Exploring a nanobody interface with N-acetylglutamate synthase

The target is N-acetylglutamate synthase from Bacillaceae, or possibly one domain of it: MIDYNNRQFVTIRQAKKGEVSSKTYFSYKQEGPILTATYSGGDILKGNMVGMVDENGSIQMTYSHINQDHEIRGGKCTAVPHILPDGRLQLTETWTPSGEESRQEVIAVEEVSEMIYTPQIIFN

The starting binder is a nanobody of 125 residues: QVQLVESGGGLVQAGGSLRLSCAASGFAFDIYDMAWFRRAPGKEREFVAAISWDEGSTYYADSVKGRFTISRDHAKNTVSLQMNSLRPEDTAVYYCAASLRMTGGSIPESRVTYWGQGTRVTVSA

Computed backbone of the complex, before any changes:
Amino acid sequence: MIDYNNRQFVTIRQAKKGEVSSKTYFSYKQEGPILTATYSGGDILKGNMVGMVDENGSIQMTYSHINQDHEIRGGKCTAVPHILPDGRLQLTETWTPSGEESRQEVIAVEEVSEMIYTPQIIFN
Amino acid sequence: QVQLVESGGGLVQAGGSLRLSCAASGFAFDIYDMAWFRRAPGKEREFVAAISWDEGSTYYADSVKGRFTISRDHAKNTVSLQMNSLRPEDTAVYYCAASLRMTGGSIPESRVTYWGQGTRVTVSA
């Protein structure tokens, strides 16, 4: 089982223009098979996800967020992981808006580099 | 299950042509850049050609420019390599590859997400 706890991702590919973009960042927390995430950036003011991780590391989540037009959006997200040679993760995600199950958006996110997790020296 | 299955390899005389095909399944083919790599006996695997996910760009190694043509079919989830004017130096195992690269041009092996098993091409003098 892949451990997503305390990992951060940025969107690197999108098949269609949508609210999730290269400016959207995701922060994951995980306890056992239970996964939560927060996300923001681009057209998204605040977003949350909750879901489950299976034994292969595949993810099924529900999402909800508020966009820049102050509209509430929600739906389901599934993701398939790939581990890069350096140990970072990529996720290919399928986002399915509620009430629009025939409309899907496919995006890819990639784990941000290790330097983002490096503690910073505070000079205060 | 993710699969990239190459076909079309074989034995051909120098100056001849072959068309390789790669069938993709089990992943979101439409957002991946696709590429061909090859490994000649005793050598490192090397980049041959790439085609972007939106078909807006193709890229070729200098050794194959003008002789090889990469194409893809999003409806059939396939990528092809037309190899013309083959030389003995083109003898290799050819691999289909899928990548979520950040930039255009050639694809470094470190950015390849999925590999095929390979198909052998032998070009006799």

The site lies mostly on the target's beta strands. It includes the stretch from Arg13 to Ala15, the polar side chains of His82, Gln90 and Thr92, and nonpolar residues such as Leu84, Pro85 and Val106. The nanobody meets it with all three binding loops, CDR1, CDR2 and CDR3. Residues are numbered sequentially along each chain, without an antibody numbering scheme.

All structures and binding outcomes here are computed predictions, unconfirmed by measurement. Each design is made from the running best, initially the starting nanobody, and compared with it.

Design 1. D33E, in CDR1, is predicted to be harmful. The binder's Asp33 forms a salt bridge with the target's Arg13, and with glutamate in its place the complex cannot be modelled reliably. Since the charge is unchanged, the longer side chain may simply fit less comfortably.

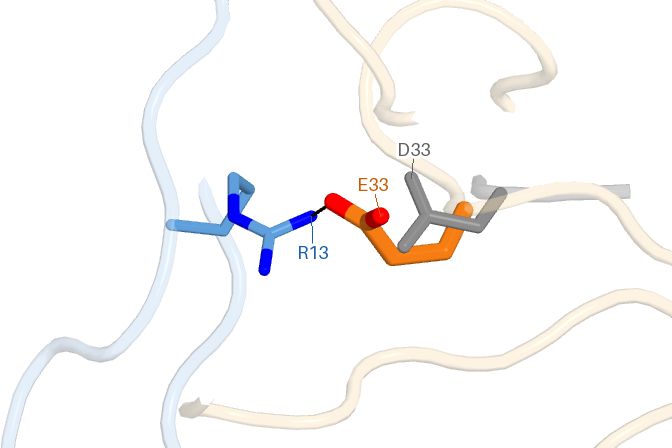
D33E beside the target's Arg13, with the old side chain in gray, the new one in orange and the target in blue. Throughout, dashed lines are the polar contacts of just the one model drawn; only those that persist from model to model count as bonds in the text.

Design 2. With Y32L, also in CDR1, predicted affinity falls. The binder's Tyr32 makes a hydrogen bond to the target's Thr92, which a leucine side chain cannot do. That loss is a plausible cause, though the variant has no dependable bound structure to confirm it.

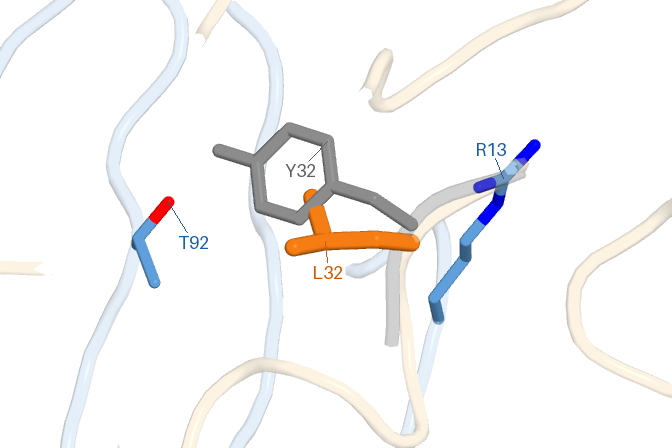
Y32L with the target's Arg13 and Thr92.

Design 3. D33I is predicted to bind far worse, and the nanobody's placement becomes uncertain. Isoleucine is branched and nonpolar, so it cannot replace the salt bridge to the target's Arg13. The penalty is larger than for glutamate, which suggests that charge matters here as well as shape.

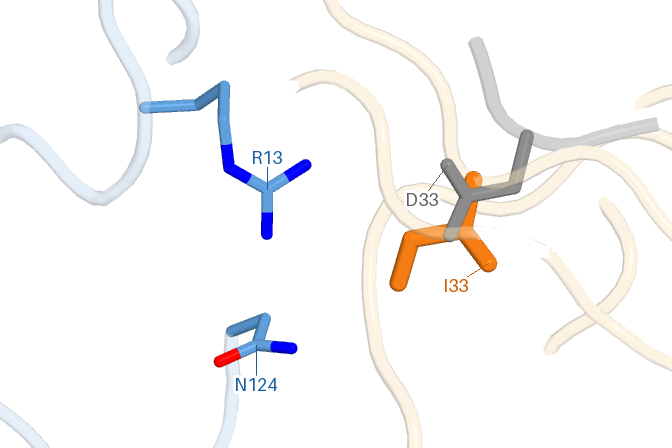
D33I with the target's Arg13 and Asn124.

Design 4. T113A, in CDR3, is predicted to be damaging. The binder's Thr113 rests against the target's His82, and alanine probably offers that ring too little surface. The new contacts are unknown, because no clear binding arrangement emerges.

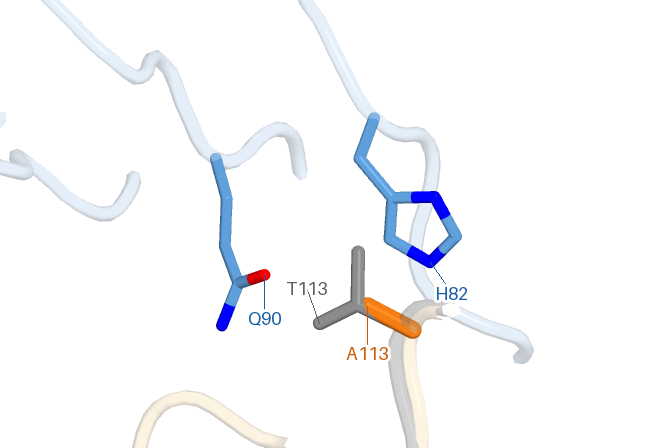
T113A with the target's His82 and Gln90.

Design 5. M102Y, in CDR3, is predicted to be harmless, with no real gain. Methionine lies against the target's Ile12, whereas tyrosine only grazes Arg13. The Ile12 contact therefore seems to contribute little, and the change is not kept.

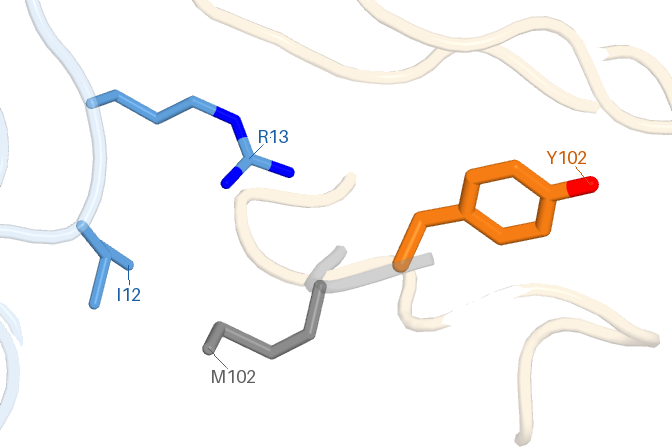
M102Y with the target's Ile12 and Arg13.

Design 6. Y32N, W53Q and V112L change all three loops at once, and predicted affinity falls sharply. Beforehand, the binder's Tyr32 hydrogen-bonds to the target's Thr92, its Trp53 covers Arg13 and Ala15, and its Val112 just brushes His82. Afterwards there is no trustworthy model of the complex. Losing two aromatic rings is a likely cost, but the blame cannot be divided among the changes.

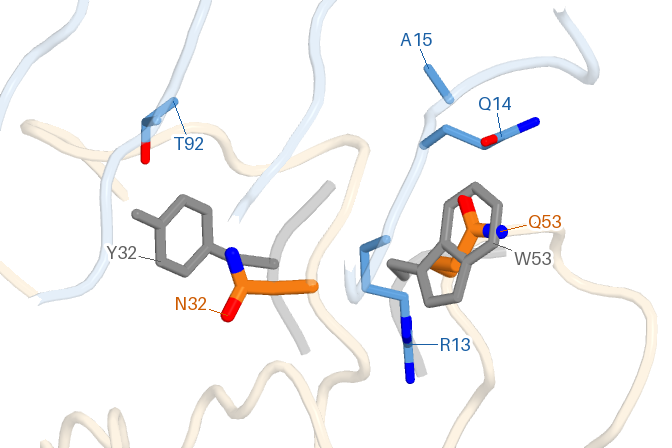
W53Q and Y32N with the target's Arg13, Gln14, Ala15 and Thr92.

Design 7. L100F, in CDR3, is predicted to bind worse. The binder's Leu100 sits against the target's Gln90 and Ala108, while the phenylalanine version cannot be placed with confidence. A larger, rigid ring may not fit the space that leucine fills. The starting nanobody remains the running best.

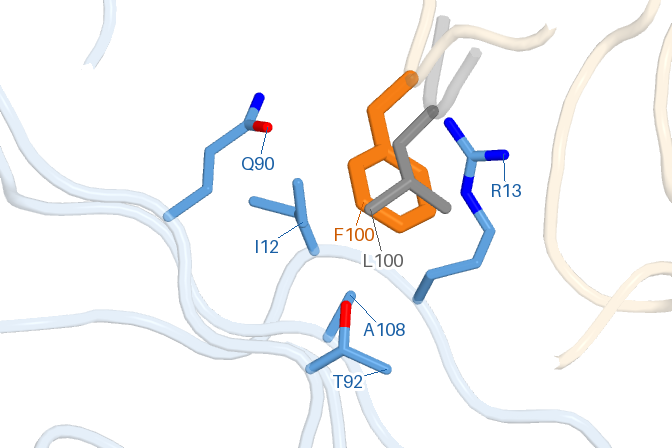
L100F with the target's Ile12, Arg13, Gln90, Thr92 and Ala108.

Design 8. With T113Y, predicted affinity rises sharply. Tyrosine keeps the packing against the target's His82 and adds a hydrogen bond to Gln90, probably because its ring can lie against the histidine while its hydroxyl reaches farther than threonine's. The wider interface shifts too. The binder's Ile31 gains contact with the target's Gln14, Thr92 and Ile107, and its Leu100 leaves Ala108. The binder's Arg111 loses a salt bridge to the target's Glu110 but also escapes the like charge of Arg88. This design becomes the running best.

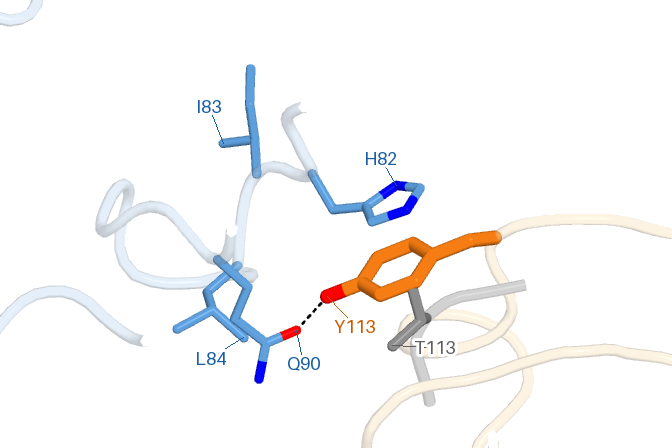
T113Y with the target's His82, Ile83, Leu84 and Gln90.

Design 9. I31E, in CDR1, is predicted to be very harmful. The binder's Ile31 makes a backbone hydrogen bond to the target's Arg13 and nestles among Arg13, Gln14, Ala15, Thr92, Val106 and Ile107. Glutamate yields no convincing complex. Even with an arginine nearby, pulling a charge out of water into this snug, partly nonpolar spot is probably costly.

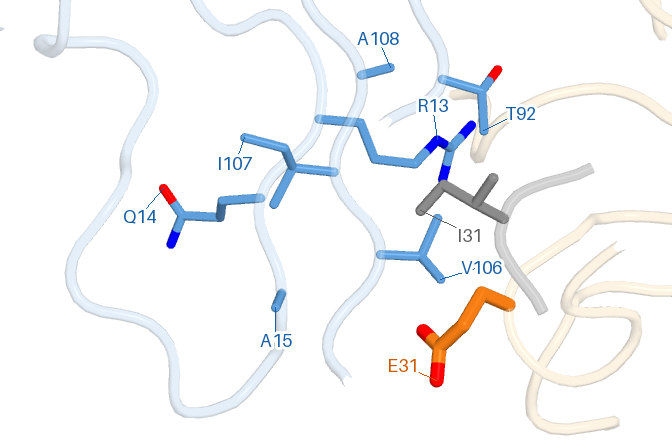
I31E with target residues including Arg13, Ala15, Thr92, Val106 and Ile107.

Design 10. M102V is predicted to be tolerated, leaving binding about the same. In the running best, the binder's Met102 only skims the target's Arg13, and valine does likewise. Together with the tyrosine result, this suggests a position with little preference for shape. Methionine stays.

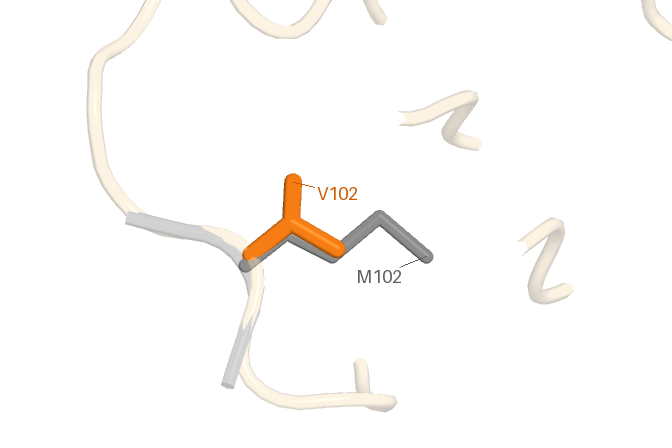
M102V, with no target residue close enough to be drawn.

Design 11. R111Y, in CDR3, is predicted to be advantageous. Arginine touches the target's Pro85, while tyrosine covers both Pro85 and Leu84. An aromatic ring plausibly suits this nonpolar patch better than a charged group does. Elsewhere, the binder's Leu100 picks up contact with the target's His82, and its Arg101 comes close to the target's Arg88, a possible source of repulsion. R111Y joins T113Y in the running best.

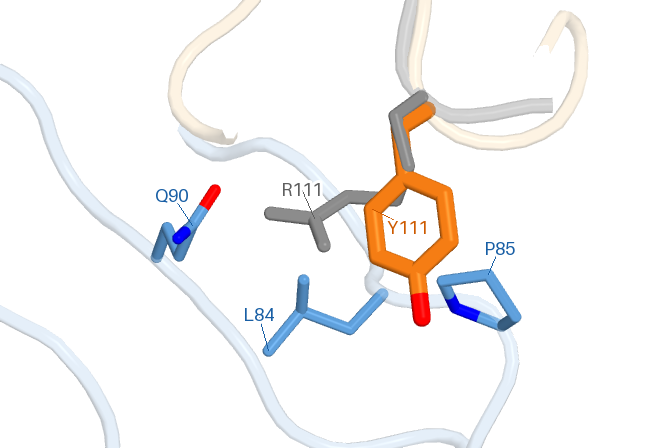
R111Y with the target's Leu84, Pro85 and Gln90.

Design 12. W53Y, in CDR2, leaves predicted affinity about level. Tryptophan lies against the target's Arg13 and Gln14, and tyrosine retains only Arg13. The binder's Leu100 also loses touch with the target's His82. A smaller ring appears sufficient, but it brings no advantage, so the running best is unchanged.

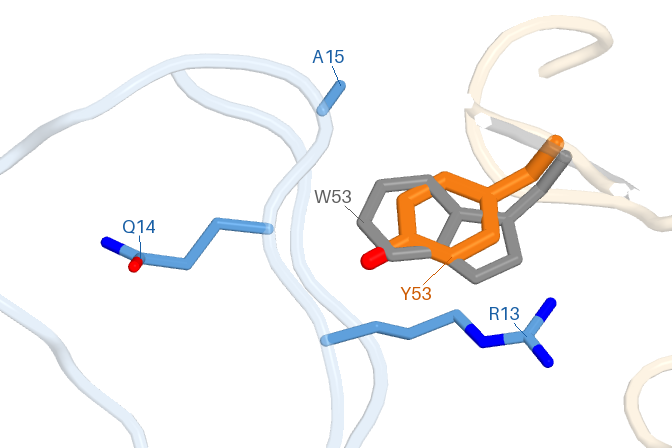
W53Y with the target's Arg13, Gln14 and Ala15.

Design 13. W53Y, R101S and T103I together are predicted to be helpful. In CDR3, serine at 101 removes a positive charge near the target's Arg88 and forms a hydrogen bond to Gln90. Position 103 has no consistent contact before or after. As in the previous design, the binder's Tyr53 rests on the target's Arg13 and its Leu100 parts from His82. Since W53Y alone makes little difference, R101S is the most visible explanation, but no design separates it from T103I or from a combined effect. All three changes are carried forward.

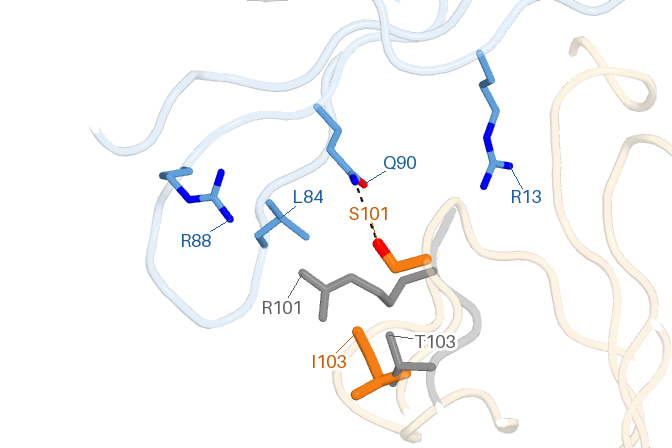
R101S and T103I with the target's Arg13, Leu84, Arg88 and Gln90.

Design 14. S101F is predicted to bind worse. Phenylalanine gives up serine's hydrogen bond to the target's Gln90 and makes only glancing contact with Arg13. The binder's neighbouring Leu100 also loses a backbone hydrogen bond to that arginine, so the bulky ring may be disturbing the loop. Serine is retained.

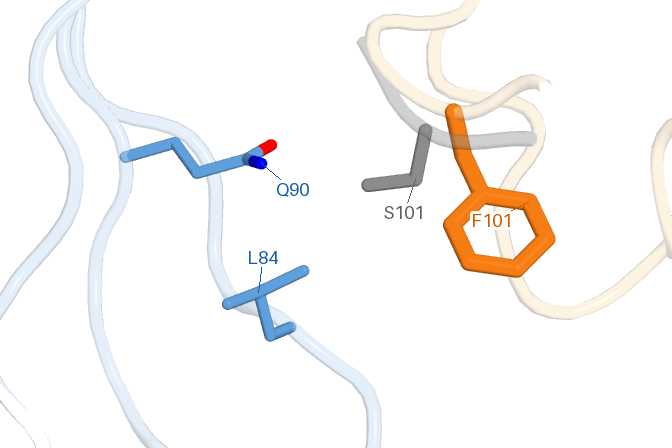
S101F with the target's Leu84 and Gln90.

Design 15. Combining D33E, S99G and Y113D is predicted to be severely damaging. Here the binder's Glu33 keeps the salt bridge to the target's Arg13, while glycine at 99 loses serine's faint contact with it. The binder's Asp113 still touches the target's His82 but has no hydrogen bond to Gln90. Packing also thins elsewhere, as the binder's Tyr32 comes away from His82 and Thr92, and its Leu100 from Thr92. Losing Tyr113 may matter, as may a more flexible CDR3 or the longer acid, but their shares cannot be separated.

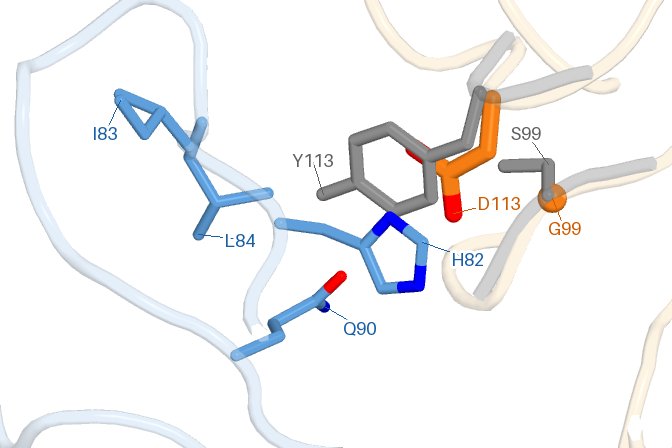
Y113D and S99G with the target's His82, Ile83, Leu84 and Gln90.

Design 16. With Y32R, predicted affinity falls steeply. In the running best, the binder's Tyr32 packs against and hydrogen-bonds to both His82 and Thr92 of the target. Arginine keeps only the Thr92 interactions. The binder's Ile31 and Leu100 also lose contact with Thr92, and its Tyr114 with His82, although Leu100 regains the target's Ala108. The tyrosine ring seems to organize the surrounding packing in a way that a flexible, charged chain does not.

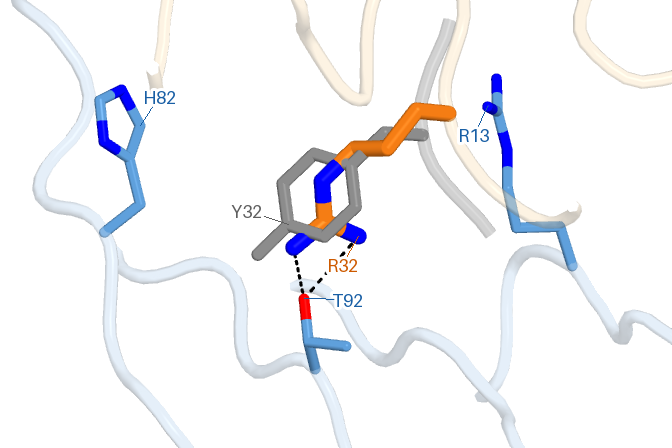
Y32R with the target's Arg13, His82 and Thr92.

The best design overall is design 13, which carries W53Y, R101S, T103I, R111Y and T113Y. It is predicted to bind far better than the starting nanobody, and its interface is modelled with confidence.

Its sequence is: QVQLVESGGGLVQAGGSLRLSCAASGFAFDIYDMAWFRRAPGKEREFVAAISYDEGSTYYADSVKGRFTISRDHAKNTVSLQMNSLRPEDTAVYYCAASLSMIGGSIPESYVYYWGQGTRVTVSA

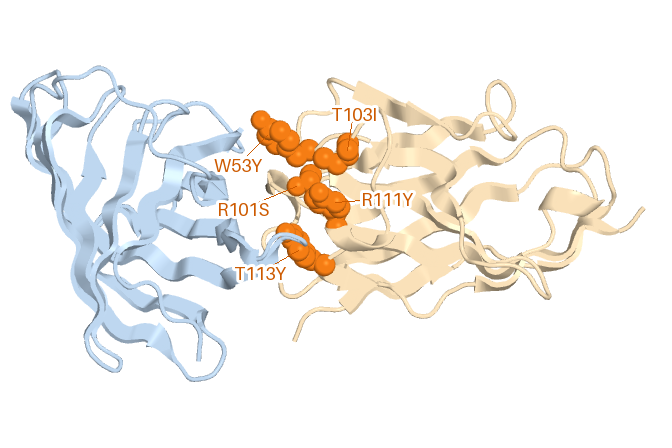
The whole final complex, with the target in pale blue, the binder in pale orange and the side chains that differ from the start as orange spheres.

So what does this target want from a binder? Around the target's Arg13 and Thr92, the predictions favor a nonpolar isoleucine at binder position 31, a tyrosine at 32 that can both pack and hydrogen-bond, and a short acidic side chain at 33. Position 53 accepts either tryptophan or tyrosine against the arginine, and leucine is preferred to phenylalanine at 100.

Along the target's His82, Leu84, Pro85 and Gln90, the predictions favor tyrosines from CDR3. The one at 113 gives the largest predicted gain, pairing contact on His82 with a hydrogen bond to Gln90, and the one at 111 covers the nonpolar patch. A small polar residue looks suitable at 101, while 102 tolerates varied side chains and the value of isoleucine at 103 remains unresolved.

The predictions argue against an acid at 31, giving up the tyrosine at 32, lengthening or neutralizing the acid at 33, phenylalanine at 100 or 101, and a small side chain at 113.